# A nanobody against a HicA family protein

The target is a protein of the HicA toxin-antitoxin family from Streptococcaceae, or possibly one domain of it. The site spans several loops, neighbouring strands and helices, and the C-terminal tail. All structures and binding outcomes here are computed predictions, and none comes from an experiment.

Target sequence: MGKEKELQKIKDNPKSVTPERLESLCKKYGFMWKQGTNHSITSHALLEESYPIPRHKPIKPVYVKKVIKMIEKVIELEEGLSDER

Starting nanobody: QVKLEESGGGSVQTGGSLRLTCAASGRTRSIISMGWFRQAPGKEREFVSGIAMRSPLTGYADSVKGRFTISRDNAKNTVDLQMNSLKPEDTAIYYCAALKISAPFEDADEYAYWGQGTQVTVSS

Structure prediction before any mutation:
């Protein structure tokens, strides 16, 4: 399944998203993912801040929605860089 | 379209320090990240460190964490790798590389531009 379709599926249903599923999606968009003691931390070279996500199964929708917004920001920033080329 | 030139390599004794510099020229505004990789004889090329050009994010391989520091100067279009507490196993050709796309720092295959490399030799 392509990353765009997976992103849309998670946007449409942020409940029941596992940490593995979210990590896989993030990596497809170029995010780094580090597992800590109580949280996973995701980061991206285009984003000013990293984001800690509590280690729950499933991930609470508030965290899933925030990560989705971060992915959408990366897409927007990448479009801006393509225009500079 | 982008050229990368490494400098600062050389020979040093165990426990010594070296500072590598990568100078980028050309259409550098499209660079998202820069990285350092190294390759020892008979071994695969491995990630050393990476730095984002548009955010504070940095990354390090476990083998160099705490000993190496990556930094950038956007005005000069340079990236430096300060290498302290050097060990014989750090001996390698060090390559600077540049990412133009979103990818994790360690993904060597995603880097579009590569320098020619600079030799670092750490003796006992």
């Amino acid at each position: 399944m392509g990353k765009e379709k997976e992103l849309q599926k998670i946007k449409d249903n942020p409940k029941s998203v596992t940490p593995e599923r979210l990590e896989s999606l993030c990596k497809k968009y170029g995010f780094m993912w580090k597992q800590g003691t109580n949280h996973s931390i995701t980061s991206h070279a285009l984003l000013e801040e990293s984001y800690p996500i509590p280690r729950h199964k499933p991930i609470k929708p508030v965290y899933v929605k925030k990560v989705i917004k971060m992915i959408e920001k990366v897409i927007e920033l990448e479009e801006g860089l393509s225009d500079e080329r | 379209q982008v050229k990368l030139e490494e400098s600062g390599g050389g020979s040093v004794q165990t426990g010594g320090s070296l500072r590598l510099t990568c100078a980028a020229s050309g259409r550098t505004r499209s660079i998202i990240s820069m990285g350092w990789f190294r390759q020892a004889p008979g071994k695969e090329r491995e990630f050393v460190s990476g730095i984002a050009m548009r955010s504070p994010l940095t990354g390090y391989a476990d083998s160099v964490k705490g000993r190496f520091t990556i930094s950038r100067d956007n005005a000069k279009n340079t990236v430096d790798l300060q290498m302290n507490s050097l060990k014989p196993e750090d001996t390698a050709i060090y390559y600077c590389a540049a990412l133009k796309i979103s990818a994790p720092f360690e993904d060597a295959d995603e880097y579009a531009y590569w320098g020619q490399g600079t030799q670092v030799t750490v003796s006992s």

The binder is a 124-residue VHH, numbered sequentially rather than by an antibody scheme. Mutations are always in the binder, and each candidate is made from and compared with the working design, the best one up to that point.

## CDR loops across the site

Candidate 1 combines L57Y in CDR2 with K100N and S102W in CDR3. L57 rests on target M32, S43 and H44, the K100 backbone hydrogen-bonds to target R85, and S102 hydrogen-bonds to target H44 and E78. Is any binding penalty predicted?

Result: Yes, a large one, and the binder has no reliable placement. Aromatic rings may crowd spaces that suit leucine and serine, but the three mutations cannot be separated here.

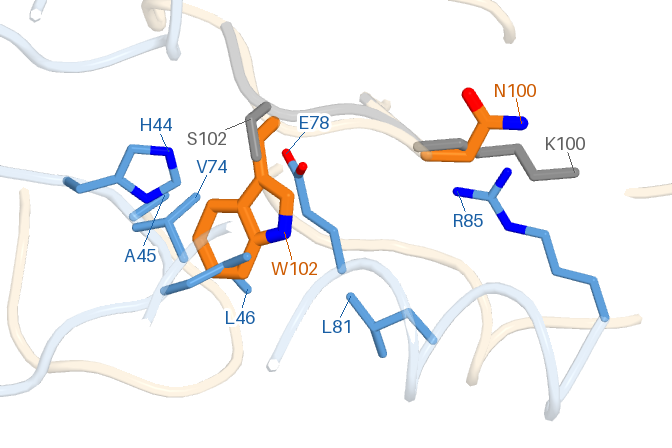
S102W and K100N laid onto the earlier design's pose near target H44, E78 and R85, with old side chains gray, new ones orange and target residues blue. Dashes in these pictures mark polar contacts in a single prediction; the text goes by what most predictions agree on, which may be fewer bonds.

Candidate 2 makes E106D at a CDR3 position with no lasting target contact. Is it predicted to bind more strongly or more weakly than the working design?

Result: More strongly, so E106D is kept. Aspartate holds the same charge on a shorter side chain and also stays clear of the target, so the contacts do not explain the gain.

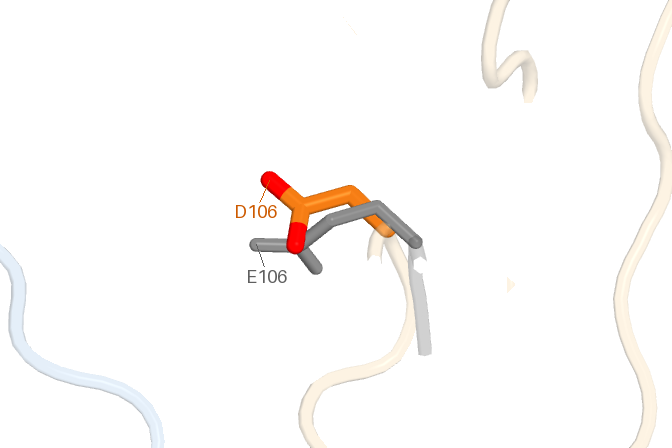
E106D, with no target residue close enough to draw.

Candidate 3 carries S33R in CDR1 with A52S and R54W in CDR2. S33 grazes target A45, A52 sits against it, and R54 lies along target L81. Could these mutations tighten the modelled hold?

Result: No, it is much looser, and the complex cannot be placed with confidence. Arginine may be too long for the space beside A45, though either other mutation could be responsible.

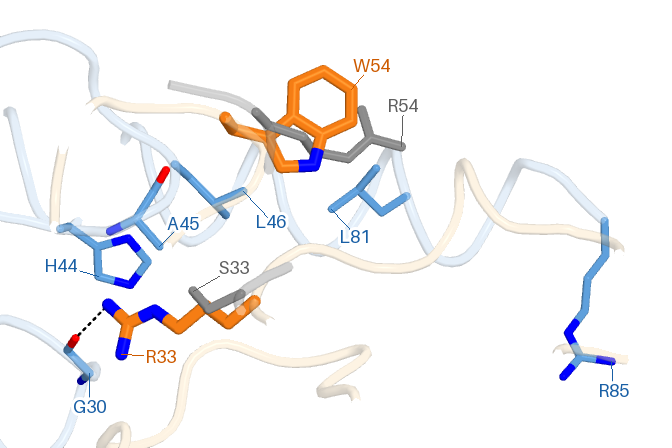
R54W and S33R near target A45, L46, L81 and R85.

Candidate 4 makes A103Y in CDR3, where alanine just brushes target G30. Is a binding penalty expected?

Result: Yes, a penalty. Tyrosine also only brushes G30, so the ring probably adds bulk without finding a surface to bury itself against.

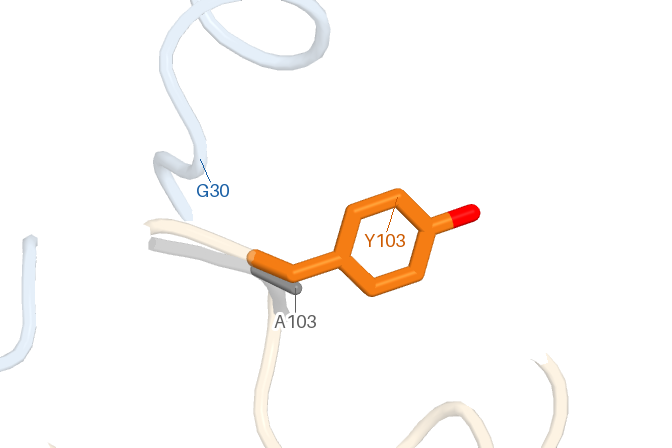
A103Y beside target G30.

## The target's A45–E48 loop and C-terminal end

Candidate 5 brings together S30T in CDR1, S55T and K100E. S30 touches target R85, S55 hydrogen-bonds to the backbone of target A45, and K100 has no persistent partner in this working design. Is the predicted binding stronger or weaker?

Result: Stronger, and all three mutations are carried forward. T55 keeps the hydrogen bond and also nestles against target L46, L47 and E48, although binder P56 loses its contact with E48. T30 still touches R85, and E100 makes a backbone hydrogen bond to it. Threonine's added methyl plausibly fills space along the loop, and glutamate may suit the nearby arginine better than lysine does, but no mutation can be credited alone.

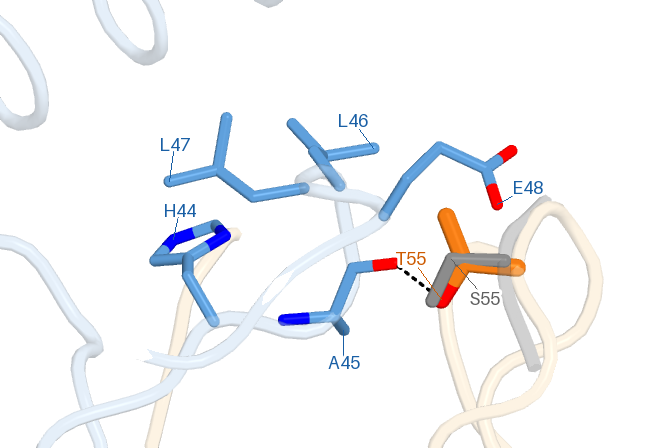
S55T against the target loop from H44 to E48.

Candidate 6 makes T55N, L57I and P104E. T55 engages target A45 through E48, L57 covers target M32, S43 and H44, and P104 in CDR3 lies against target G30. Could the modelled hold become tighter?

Result: No, it loosens. N55 hydrogen-bonds to the backbone of A45 and L46 and still touches L47 and E48. I57 only skims its surroundings, while E104 meets target K27 in place of G30. Poorer packing at 57 or 104 may outweigh the added hydrogen bond.

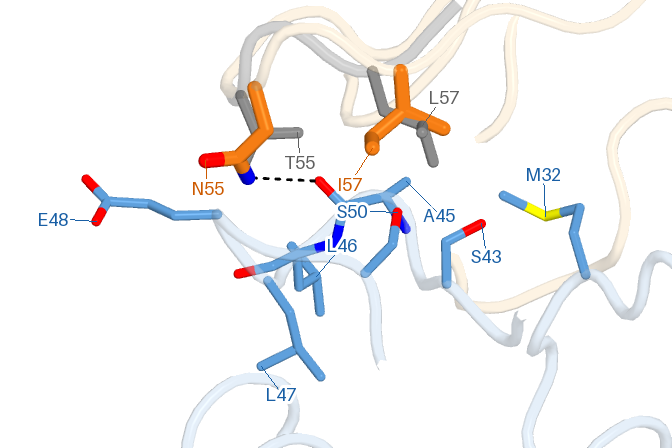
T55N and L57I near target M32, S43 and A45 through E48.

Candidate 7 combines S33T, E100N and A103Y. S33 and A103 lightly touch target A45 and G30 respectively, and the E100 backbone bonds to target R85. Is there a predicted cost to binding?

Result: Yes, a large one. T33 and Y103 keep only the same light contacts, and N100 loses R85. A103Y was already unfavorable alone, and removing the acid near R85 may add to the cost, though a part for S33T cannot be excluded.

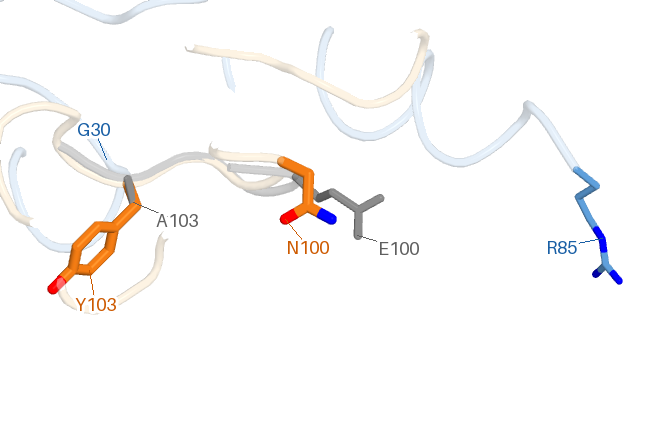
A103Y and E100N with target G30 and R85.

Candidate 8 carries T30S, R54Y and, in CDR3, A112D. T30 touches target R85, R54 lies along target L81 and forms a salt bridge with E84, and A112 has no steady partner. Should we expect stronger or weaker binding?

Result: Much weaker. S30 still meets R85, and D112 stays off the target. Y54 contacts L46 and L81 but cannot form the salt bridge. That loss is a plausible cause, since arginine offers both a nonpolar stem and a charged tip, but it is not tested alone.

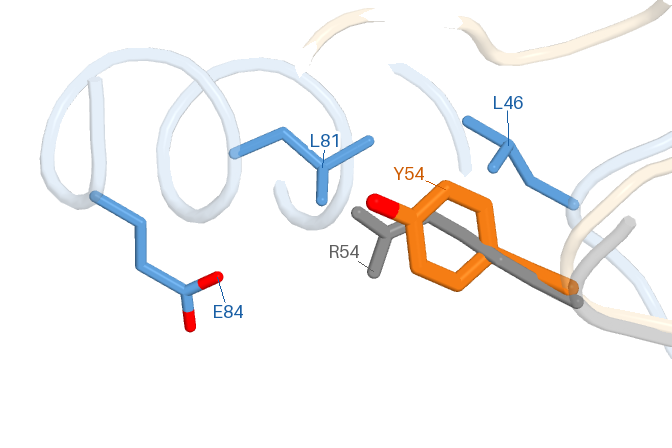
R54Y among target L46, L81 and E84.

## The surface around target S43, H44 and E78

Candidate 9 makes S102Y alone, replacing the serine that hydrogen-bonds to target H44 and E78. Could tyrosine give a tighter predicted hold?

Result: No, a far looser one, with no dependable binding arrangement. Tyrosine has a hydroxyl too, but carries it beyond a rigid ring that probably cannot fit here.

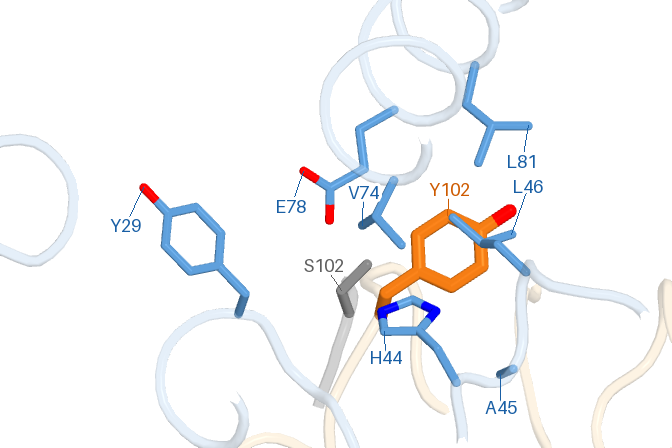
S102Y laid onto the earlier design's pose among target Y29, H44, L46 and E78.

Candidate 10 makes S102A, removing the hydroxyl from that same partner of H44 and E78. Does the model show a binding penalty?

Result: None, and no bonus either, so serine stays. A102 gives up the hydrogen bonds and rests on target L46, while binder T30 loses touch with R85. Small size appears to matter more here than hydrogen bonding, perhaps because nonpolar contact compensates.

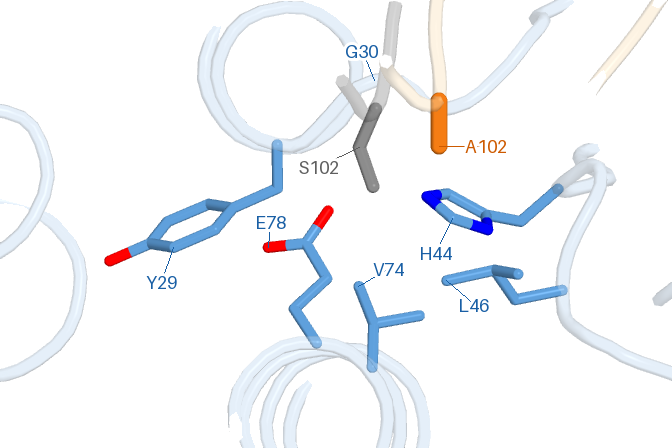
S102A near target H44, L46 and E78.

Candidate 11 makes L57Y alone, where leucine covers target M32, S43 and H44. Is it a stronger or weaker binder in the prediction?

Result: Much weaker. Y57 still reaches M32 and S43 but no longer H44. A long, flat ring probably matches this surface less well than a compact branched side chain.

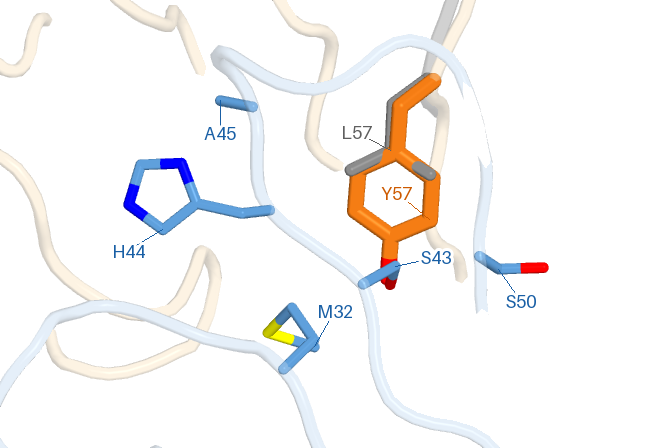
L57Y beside target M32, S43 and H44.

Candidate 12 makes S102R, again replacing the serine bonded to target H44 and E78. Could arginine tighten the computed hold?

Result: No, it is far looser, and the binder's position becomes uncertain. Arginine could in principle pair with E78, but there is probably no room for it, in keeping with the tyrosine and alanine results.

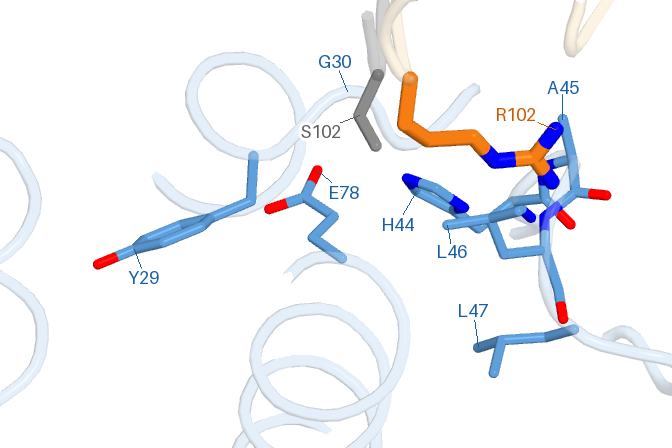
S102R laid onto the earlier design's pose near target H44, L46 and E78.

Candidate 13 makes L57I alone, changing the branching of the side chain that lies over target M32, S43 and H44. Is any binding penalty predicted?

Result: None; it is a bonus, and L57I joins the working design. I57 settles against target S43 and E49, and binder P56 regains target E48. Branching closer to the backbone may seat CDR2 better along this loop. The loss in candidate 6 therefore probably stems from T55N, P104E or the combination.

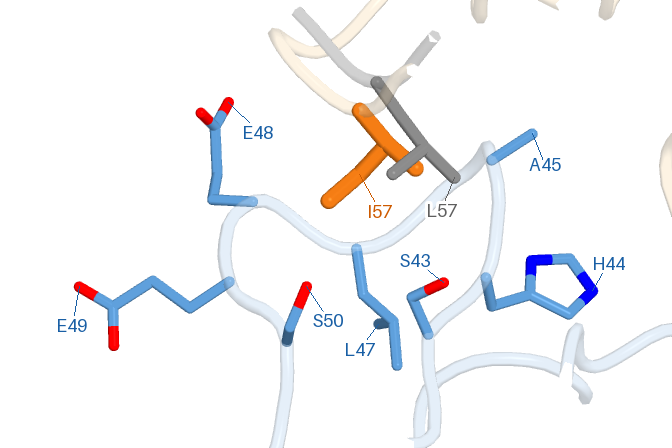
L57I near target S43, E48 and E49.

## CDR3 and the target's G30–M32 stretch

Candidate 14 makes E110K, reversing the charge of a CDR3 residue with no regular target contact. Is the modelled binding stronger or weaker?

Result: Stronger, and E110K is retained. Lysine makes no lasting contact either. An effect on loop shape or long-range electrostatics is possible, but the contacts offer no explanation.

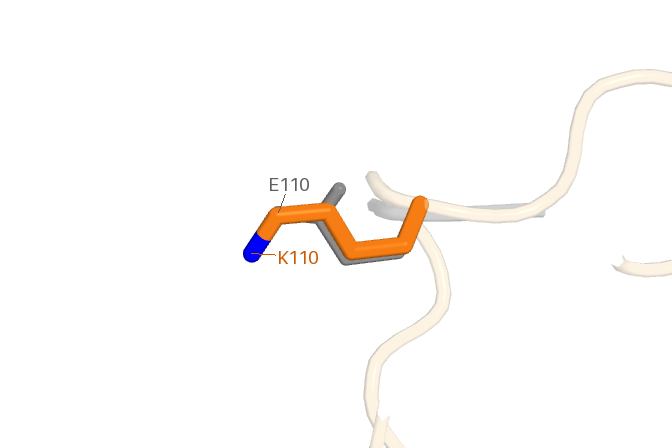
E110K, with no target residue near enough to be shown.

Candidate 15 combines I57S, S102Y and A103F. I57 rests on target S43, S102 bonds to target H44 and E78, and A103 skims target G30 and M32. Could the set tighten the predicted hold?

Result: No, it is much looser, and no trustworthy placement emerges. S102Y did the same alone and may be sufficient, so little can be concluded about the other two mutations.

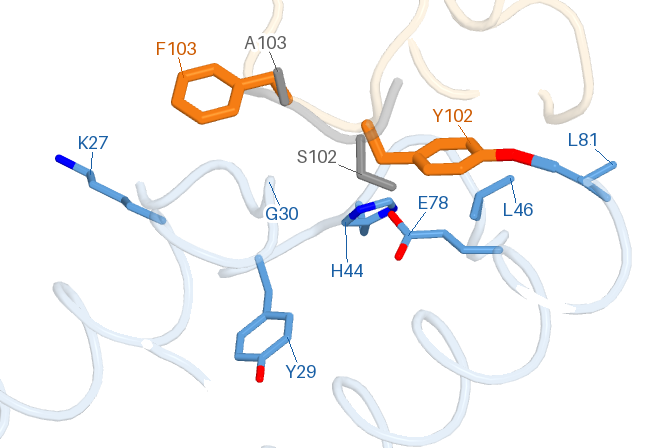
S102Y and A103F near target Y29, G30, H44 and E78.

Candidate 16 makes P104I, replacing the proline that lies against target G30. Is a binding penalty expected?

Result: Yes, a large one, and the model cannot settle on a complex. Isoleucine is nonpolar too, but lacks the ring that restrains the backbone and may shape this part of CDR3.

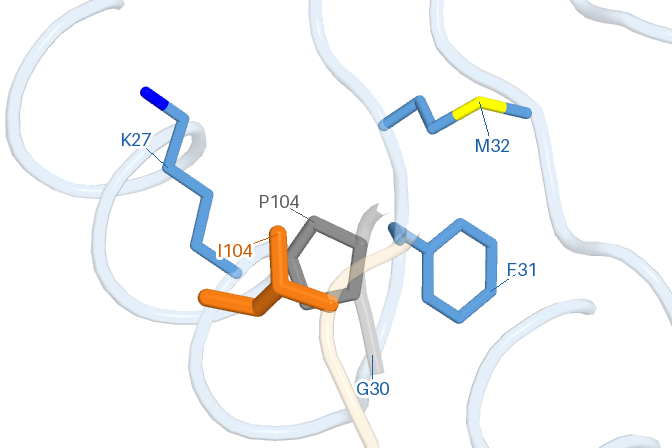
P104I near target K27, G30, F31 and M32.

Candidate 17 makes P104N, putting a polar residue in place of that proline on target G30. Is predicted binding stronger or weaker?

Result: Much weaker. N104 touches target M32 instead of G30, binder I57 loses S43, and framework D62 loses a salt bridge with target K34. These distant losses suggest that the whole binder shifts. With both polar and nonpolar replacements faring badly, proline's shape and rigidity probably matter most.

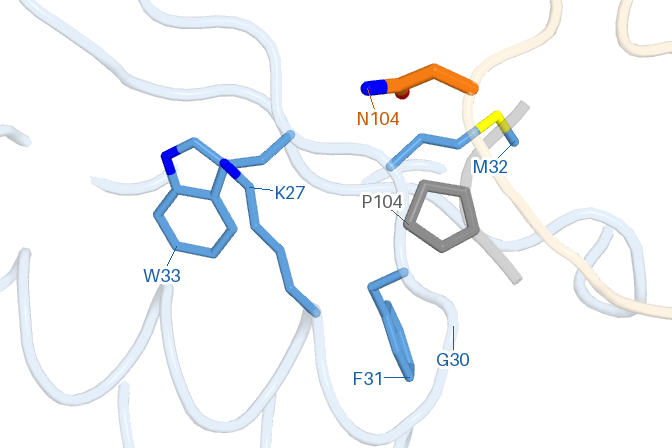
P104N near target G30, F31 and M32.

## The whole interface

The best design overall is candidate 14, which carries S30T, S55T, L57I, K100E, E106D and E110K. It is predicted to bind far better than the starting nanobody, with a confidently modelled interface.

Final sequence: QVKLEESGGGSVQTGGSLRLTCAASGRTRTIISMGWFRQAPGKEREFVSGIAMRTPITGYADSVKGRFTISRDNAKNTVDLQMNSLKPEDTAIYYCAALEISAPFDDADKYAYWGQGTQVTVSS

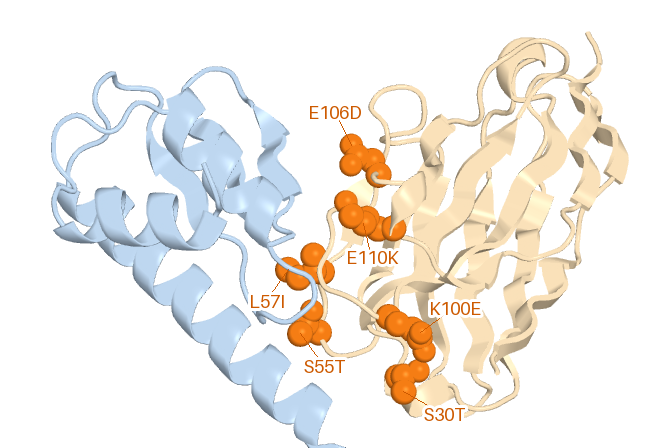
The final complex, with the target pale blue, the binder pale orange and side chains that differ from the start as orange spheres.

The predictions favor compact side chains along the target's S43–E48 stretch. Binder A52 sits on A45, T55 bonds to the A45 backbone while fitting against L46 through E48, P56 meets E48, and I57 rests on S43. At 57, isoleucine is preferred to leucine, and tyrosine should be avoided.

In CDR3 they favor a small residue at 102, either serine bonding to target H44 and E78 or alanine touching L46. They also favor alanine over tyrosine at 103 and proline at 104 against target G30. Bulk at 102 and replacement of P104 carry large predicted penalties.

Binder I32 covers target L46 and L81, F105 covers M32, and R54 and D62 form salt bridges with target E84 and K34, though none of these is tested alone. D106 and K110 are favored without any steady target contact. T30 and E100 arrive only as part of a group and show no firm contact in the final model, so their individual value remains uncertain.